Designing a minibinder against a DUF2293 domain-containing protein

This site on a DUF2293 domain-containing protein from Alphaproteobacteria posed a problem of mixed chemistry. Tryptophan, leucine and valine offered nonpolar surface, but they shared the site with arginines, a lysine and several acids, so a binder had to accommodate hydrophobic groups and both signs of charge at once.

The target sequence was: MTAGRDRIAGALDRLARHVPAFERMAILDHAMDSPGLSKASPEAAAWLSMVATIRHLHTDYDGLLADFYDPDAARWAVAPAIDDILAAWGCRRRVSDDQR

The starting design, a helical minibinder of 89 residues, was: SGMSKEEFKKRLKEIAEKVDKAIARRMEEKAIELVVNIVVLVSDFDGISVDEKIKIAEDLRKRWEDVASDLMLDNFDSLIERLKEKRAQ

In silico complex, binder last:
Amino acid sequence: MTAGRDRIAGALDRLARHVPAFERMAILDHAMDSPGLSKASPEAAAWLSMVATIRHLHTDYDGLLADFYDPDAARWAVAPAIDDILAAWGCRRRVSDDQR
Amino acid sequence: SGMSKEEFKKRLKEIAEKVDKAIARRMEEKAIELVVNIVVLVSDFDGISVDEKIKIAEDLRKRWEDVASDLMLDNFDSLIERLKEKRAQ
């Protein structure tokens, strides 16, 4: 009964080849615990859960929200830190990409 | 009971306008999140037929097909596939 988790895990592995084991489990747990993501494509669920996990575990994002920053402003403030981790994990996608 | 058809259409329009803005601002993550919210809203609403849901999903996919990322379009394709399978049952 883990077919949905397996599909998301496969998408995550294709998206970011070098996610550490602890964070990989946290990302998959987030994806399975988020009701809206059960209806998303596995690729979108993996991406959104990976970014959310990095944002909460490895940036000051929650601290900015506690200081009443606008959520979109907080996302912009921590975007470079997220991108550094994405690159380290072998992911080519970025959250702070400029106009293309 | 739940949401009326009028409330559903209003909420759908509001989210779609936010997707437009997110795309214009190059906020891809936000745009994908908003598209997932649309997929959930359409999937969960009981006040319209499966055929009406498919038409909405196809129209929204067409609205953004030239500007949306692959992850956004994948969500509409997945939704349409699921709805067509449900209709066939």
């Amino acid at each position: 009964m883990t077919a949905g988790r397996d599909r998301i895990a496969g998408a995550l592995d294709r998206l970011a080849r070098h996610v550490p084991a602890f964070e990989r489990m946290a990302i998959l747990d987030h994806a399975m615990d988020s009701p809206g993501l059960s209806k998303a494509s596995p690729e979108a669920a993996a991406w959104l859960s990976m970014v959310a996990t990095i944002r909460h575990l490895h940036t000051d994002y929650d601290g900015l929200l506690a200081d009443f920053y606008d959520p979109d402003a907080a996302r912009w403030a921590v975007a470079p830190a997220i991108d550094d981790i994405l690159a380290a994990w072998g992911c080519r996608r970025r959250v702070s990409d400029d106009q293309r | 009971s739940g949401m009326s058809k009028e409330e559903f259409k209003k909420r759908l329009k509001e989210i779609a306008e936010k997707v437009d803005k997110a795309i214009a601002r190059r906020m891809e993550e936000k745009a994908i999140e908003l598209v997932v919210n649309i997929v959930v809203l359409v999937s969960d609403f009981d006040g319209i037929s499966v055929d009406e849901k498919i038409k909405i999903a196809e129209d929204l996919r067409k609205r953004w097909e030239d500007v949306a990322s692959d992850l956004m379009l994948d969500n509409f394709d997945s939704l349409i596939e699921r709805l067509k399978e449900k209709r066939a049952q």

All structures and outcomes described here were computed, and none was confirmed by experiment. The binder met the target through helix 2, the loop before it, and helix 4. Each variant was made from, and compared with, the best design up to that point, called the parent sequence.

Against the starting design, M27D with E33Q won on predicted binding by a wide margin. In the binder's loop, M27 had rested against target W76, whereas D27 formed a salt bridge with target R75. On helix 2, Q33 gave up the glutamate's bridge to R75 but stayed against target L48. Binder E29 also gained a bridge to R75, and binder R25 one to target D72. Better charge pairing plausibly explained the gain, though neither mutation was tested alone. Both were carried forward.

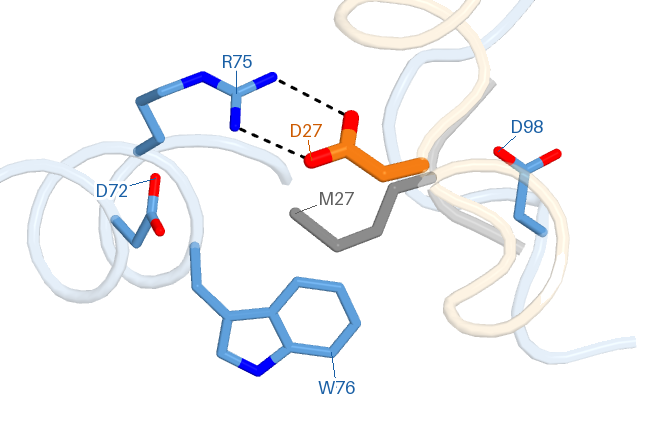
M27D is shown near target D72, R75, W76 and D98, with the old side chain gray, the new one orange and target residues blue. Each close-up shows one of several predicted models, with close polar atoms joined by dashes; the text follows the consensus of the predictions, so the two can differ.

Versus this new parent sequence, the L71A and N75E variant was predicted to be the weaker binder. On helix 4, L71 had nestled against target E43, W47 and R93, while alanine only grazed R93. Binder E75 added a hydrogen bond to target S41 and contact with target A44, apparently too little to offset the lost packing and a broken bridge between binder D70 and R93.

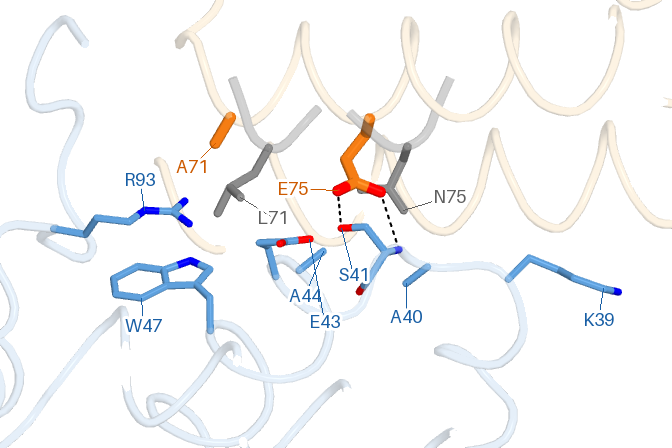
L71A and N75E are shown with target S41, E43, A44, W47 and R93.

L71K with D74N was predicted to be highly detrimental to binding. The variant could not be placed reliably on the target, so its contacts were unknown. Although these helix 4 mutations removed an acid near target E43, they also put a charge where leucine had covered target W47, which may have been costly.

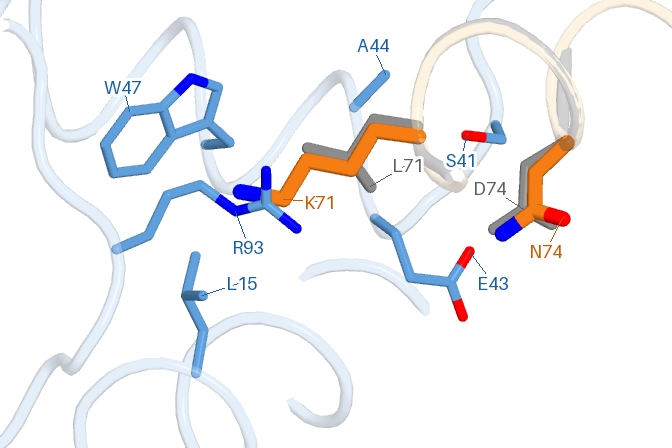
L71K and D74N are laid onto the parent's pose near target E43, W47 and R93.

Carrying Q33F and L71I, the binder formed a much weaker modelled interaction than the parent sequence. F33 still touched target L48, and I71 kept the leucine's partners while adding target A44, but binder R25 lost its bridge to target D72. The contacts did not readily explain so large a loss. The rigid ring or the branching near isoleucine's backbone may have fitted poorly.

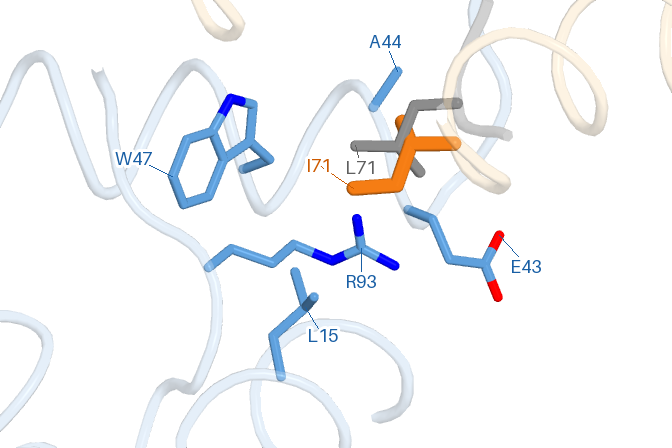
L71I is shown among target E43, A44, W47 and R93.

The binder with V39Q and S69Q fell far short of the parent sequence in predicted binding. On helix 2, V39 had lain against target K39, and glutamine instead made a hydrogen bond to that residue's backbone. Binder loop position 69, previously without a steady partner, just brushed target R93. A hydrogen bond that competes with water may have been a poor exchange for nonpolar contact.

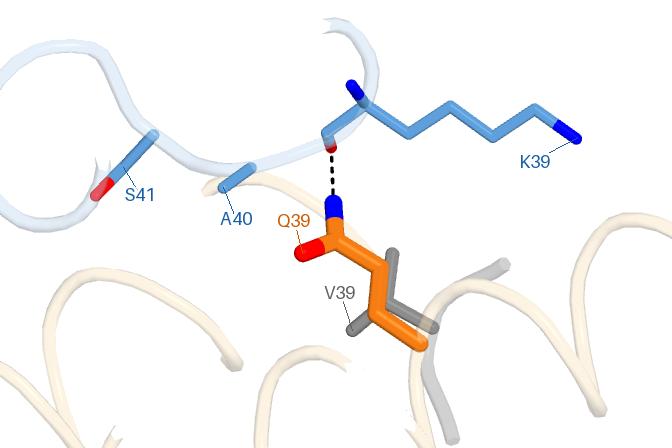
V39Q is shown beside target K39, A40 and S41.

Against the parent sequence, D27R with S43E lost heavily on predicted binding. The loop arginine paired with target D72 but put positive charge beside target R75, the aspartate's former partner. Binder R25 and K30 lost their bridges to D72, and binder E29 its bridge to R75. This disruption probably outweighed the bridge that the new helix 2 glutamate made to target K39.

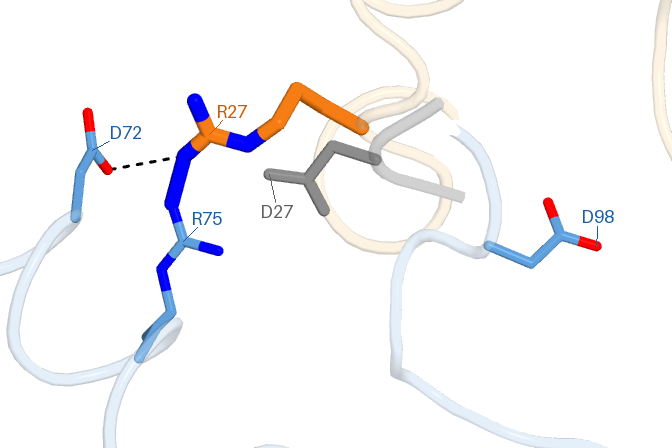
D27R is shown with target D72, R75 and D98.

Versus the parent sequence, the L34D and N37E variant was predicted to be the stronger binder. Neither helix 2 position had a lasting target contact before or after, and binder K30 lost its bridge to target D72, so the contacts did not explain the gain. Extra negative charge may have suited the site's basic residues at a distance. Both mutations joined the parent sequence.

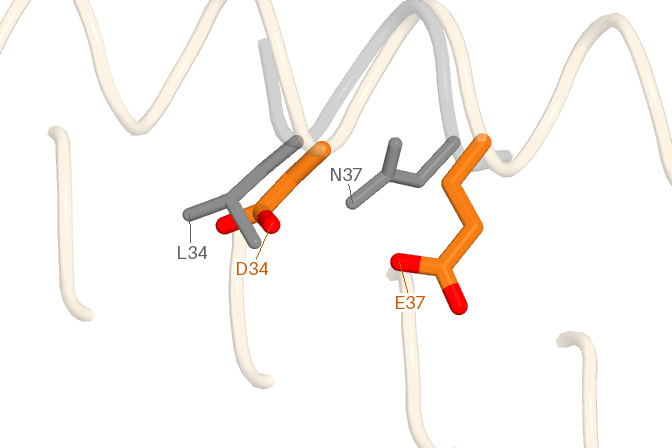
L34D and N37E are shown with no target residue close enough to draw.

Q33L with N75E was expected to be strongly detrimental relative to the updated parent. L33 kept contact with target L48, and E75 engaged target S41 more fully. Along helix 2, however, binder V39 and S43 came away from target K39, and binder V40 from target G36. The helix may have settled less favorably, despite some new contacts.

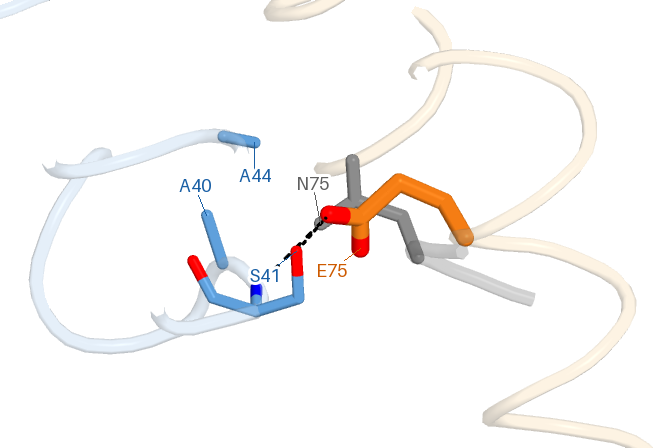
N75E is shown next to target A40, S41 and A44.

Carrying Q33L and V40E, the binder formed a far weaker predicted interaction than the parent sequence. L33 again touched target L48. On helix 2, E40 stayed against target K39 without forming a salt bridge and lost the valine's contact with target G36. A carboxylate may have been ill suited to that spot, but Q33L could equally have been responsible.

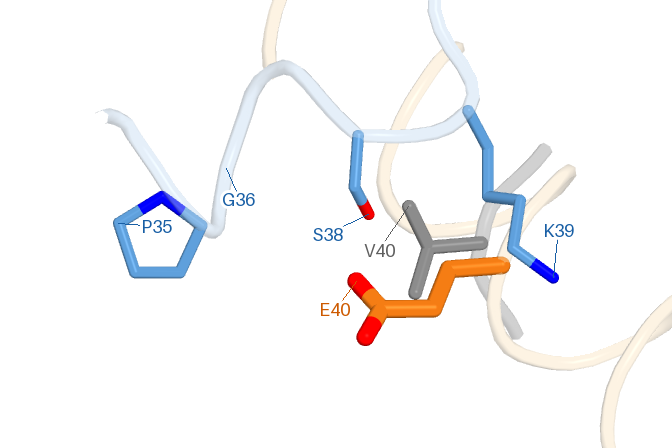
V40E is shown with target P35, G36, S38 and K39.

The binder with N75S and K86E roughly matched the parent sequence in predicted binding and was not carried forward. On helix 4, serine lost the asparagine's hydrogen bond to the backbone of target S41 and only skimmed that region, while position 86 had no steady partner in either form. The hydrogen bond therefore seemed dispensable, unless K86E or small packing gains elsewhere compensated.

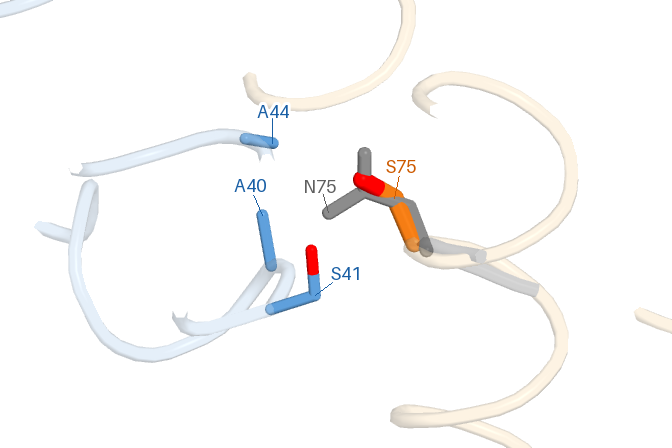
N75S is shown near target A40, S41 and A44.

Against the parent sequence, I15L with K62E lost on predicted binding. These positions, on binder helices 1 and 3, made no persistent contact with the target, leaving the loss unexplained by the interface. An effect on the binder's own fold was possible, and added negative charge was evidently no guarantee of improvement.

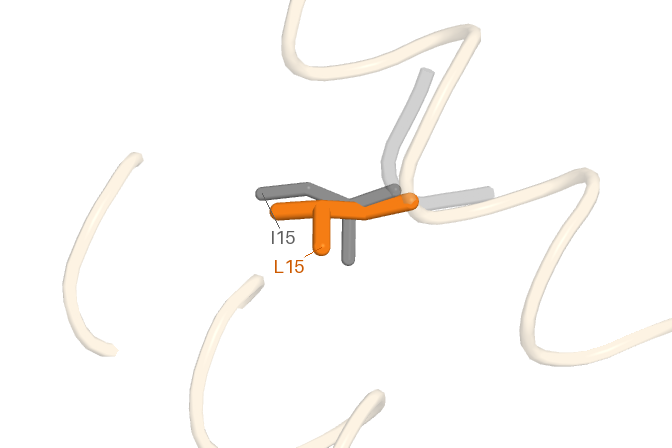
I15L is shown with no target residue within drawing range.

Versus the parent sequence, the G2K and N75E variant was the weaker binder in the predictions. Position 2, in the binder's first loop, remained without a steady partner. E75 again added a hydrogen bond to target S41, but binder R82 lost its bond to the backbone of target K39, and binder V40 left target G36. The local gain may have cost contacts along the same target loop.

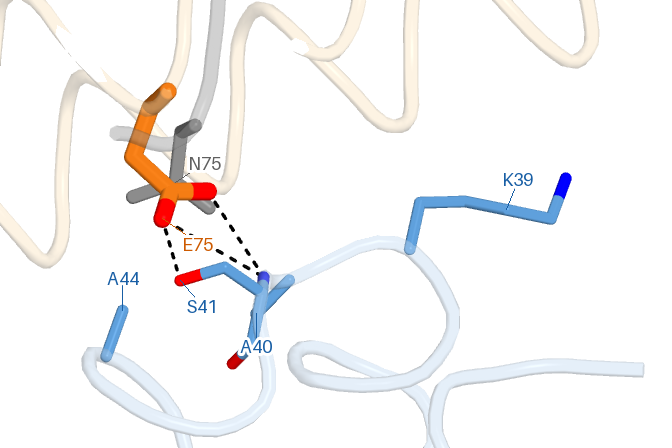
N75E is shown with target K39, A40, S41 and A44.

Q33E with D74L was predicted to be very harmful to binding. E33 stayed against target L48 without recovering its original bridge to target R75. On helix 4, L74 replaced an apparent repulsion from target E43 with simple packing. The contacts offered no clear cause, although an unpaired acid beside L48 could have been expensive to strip of water.

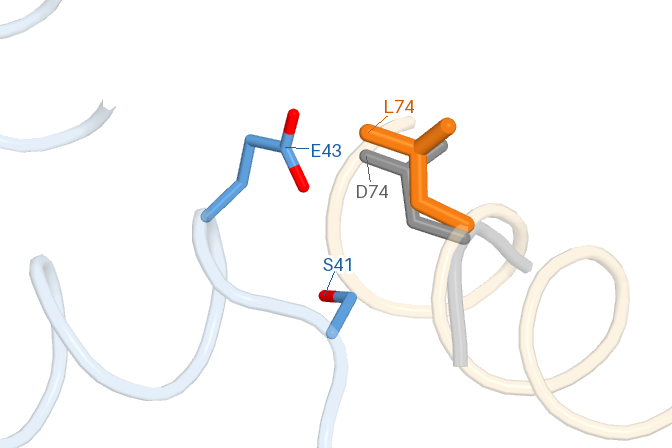
D74L is shown beside target S41 and E43.

Carrying V36L and L71E, the binder had a much weaker computed interaction than the parent sequence, with no dependable bound arrangement. In the parent, V36 on helix 2 sat against target A40, and L71 against target E43, W47 and R93. The larger leucine may have crowded A40, while glutamate would have brought charge to the tryptophan and close to another acid.

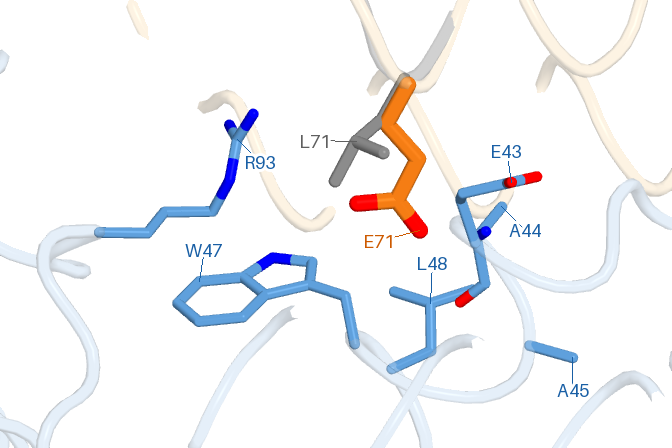
L71E is laid onto the parent's pose near target E43, A44, W47 and R93.

The binder with D74Q and R82Q greatly underperformed the parent sequence in predicted binding. On helix 4, Q74 made only glancing contact with target S41 and E43, and Q82 lost the arginine's hydrogen bond to the backbone of target K39. Arginine's reach may have mattered, or D74 may have been more useful than its closeness to acidic E43 suggested.

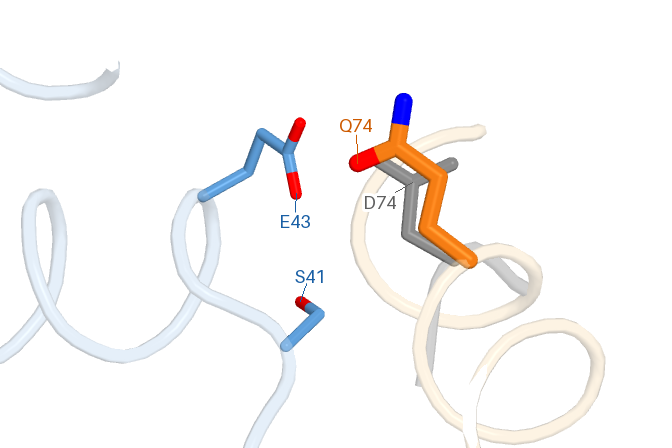
D74Q is shown near target S41 and E43.

Against the parent sequence, D27M with Q33L lost by a large margin on predicted binding. The restored loop methionine scarcely reached target D72, and target R75 lost its bridges from both binder D27 and E29. L33 remained against target L48. This was consistent with a role for the acid at position 27, though every variant containing Q33L had fared very poorly.

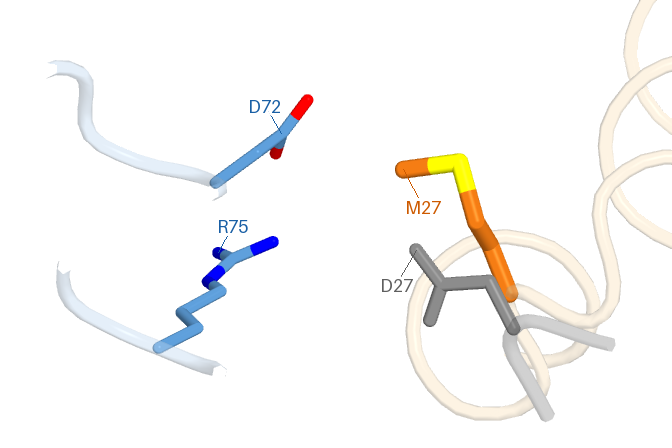
D27M is shown with target D72 and R75.

Versus the parent sequence, the E29D and N75W variant was predicted to be a far weaker binder, and its placement was too uncertain to assign contacts. E29 on helix 2 had bridged target R55 and R75, which a shorter acid might reach less comfortably. Tryptophan may also have been too bulky for the asparagine's place beside target S41.

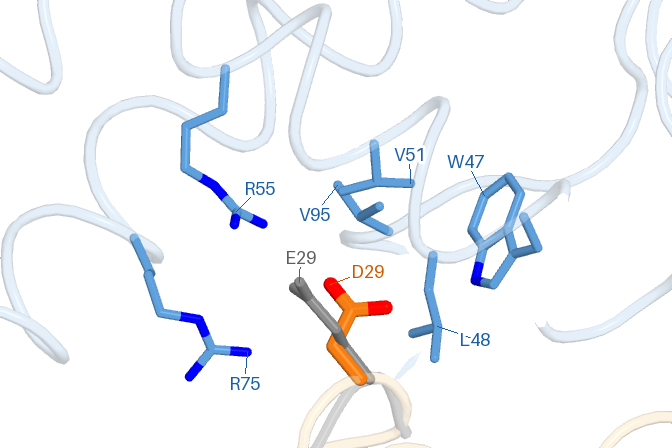
E29D is laid onto the parent's pose near target W47, V51, R55 and R75.

E28R with E29D was expected to be severely detrimental to binding. Early in helix 2, R28 exchanged the glutamate's bridge to target R93 for contacts with target R94, V95 and D97, and binder D70 also lost its bridge to R93. D29 still paired with target R55 and R75. Leaving R93 without those acids was thus a plausible cause, although the mutations were not separated.

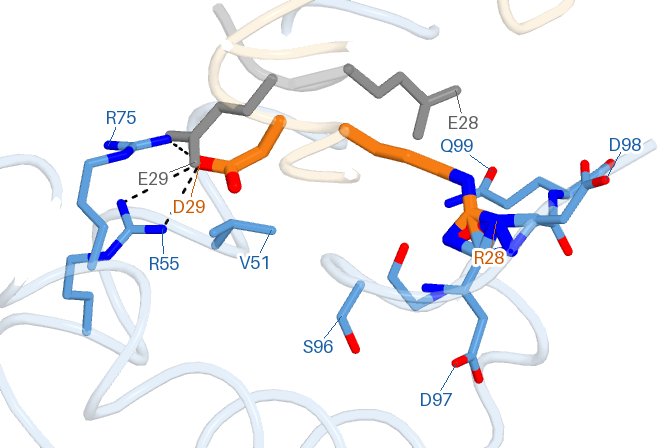
E28R and E29D are shown with target R55, R75, R94 and D97.

Carrying Q33E and N75T, the binder formed a weaker predicted interaction than the parent sequence. E33 kept contact with target L48, while T75 traded the hydrogen bond to target S41 for contact with target A40. Binder V36 shifted from A40 to target G36, and binder V40 left target K39. Either this rearrangement or the unpaired acid could have accounted for the loss.

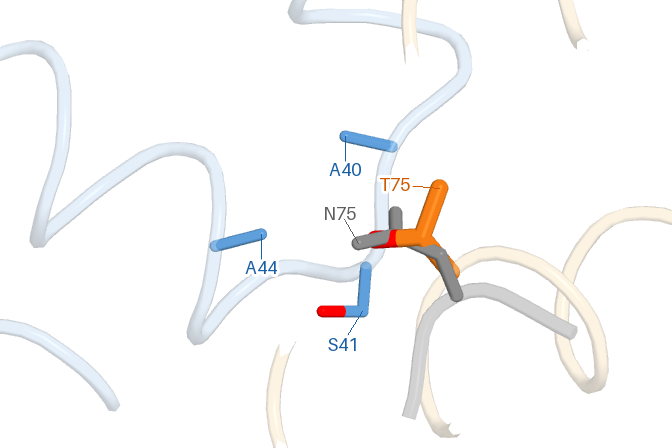
N75T is shown beside target A40, S41 and A44.

The best design overall carried M27D, E33Q, L34D and N37E. Its interface was modelled with confidence, and it was predicted to bind far better than the starting design.

Its sequence was: SGMSKEEFKKRLKEIAEKVDKAIARRDEEKAIQDVVEIVVLVSDFDGISVDEKIKIAEDLRKRWEDVASDLMLDNFDSLIERLKEKRAQ

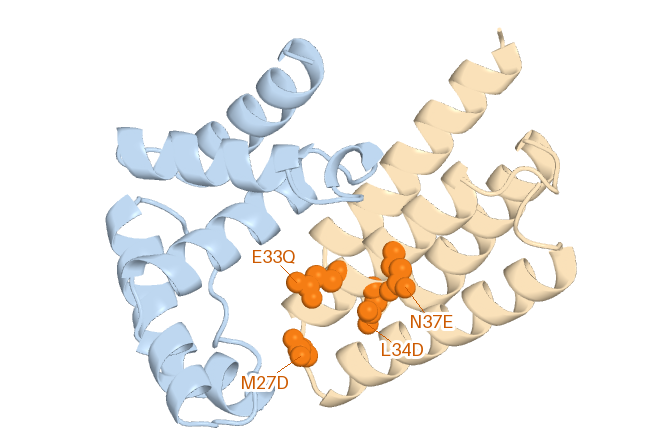
The final complex is shown with the target pale blue, the binder pale orange and the side chains that differ from the start as orange spheres.

Taken together, the predictions favored a binder that offered acids to the target's basic residues. Binder D27 and E29 paired with target R75, E29 also with target R55, binder E28 and D70 with target R93, and binder D44 with target K39. Acids at binder positions 34 and 37 helped as a pair without steady contact. Because mutations always came in twos, preferences at single positions remained inferences.

For packing, the predictions favored moderately sized aliphatic side chains: binder I32 against target L48, binder V36, V39 and V40 along the target stretch from G36 to A40, and binder L71 against target W47. Among the binder's polar positions, they favored neutral glutamine at 33, asparagine or possibly serine at 75, and arginine at 82 to reach the target backbone.

The changes to avoid, on the same computed evidence, were positive charge at binder positions 27 and 28, polar replacements for the valines at 39 and 40, and substitutions at L71, above all charged ones. Variants with a hydrophobic or acidic residue at 33, or glutamate or tryptophan at 75, also lost, as did every variant that removed binder D74, despite its apparent repulsion from target E43.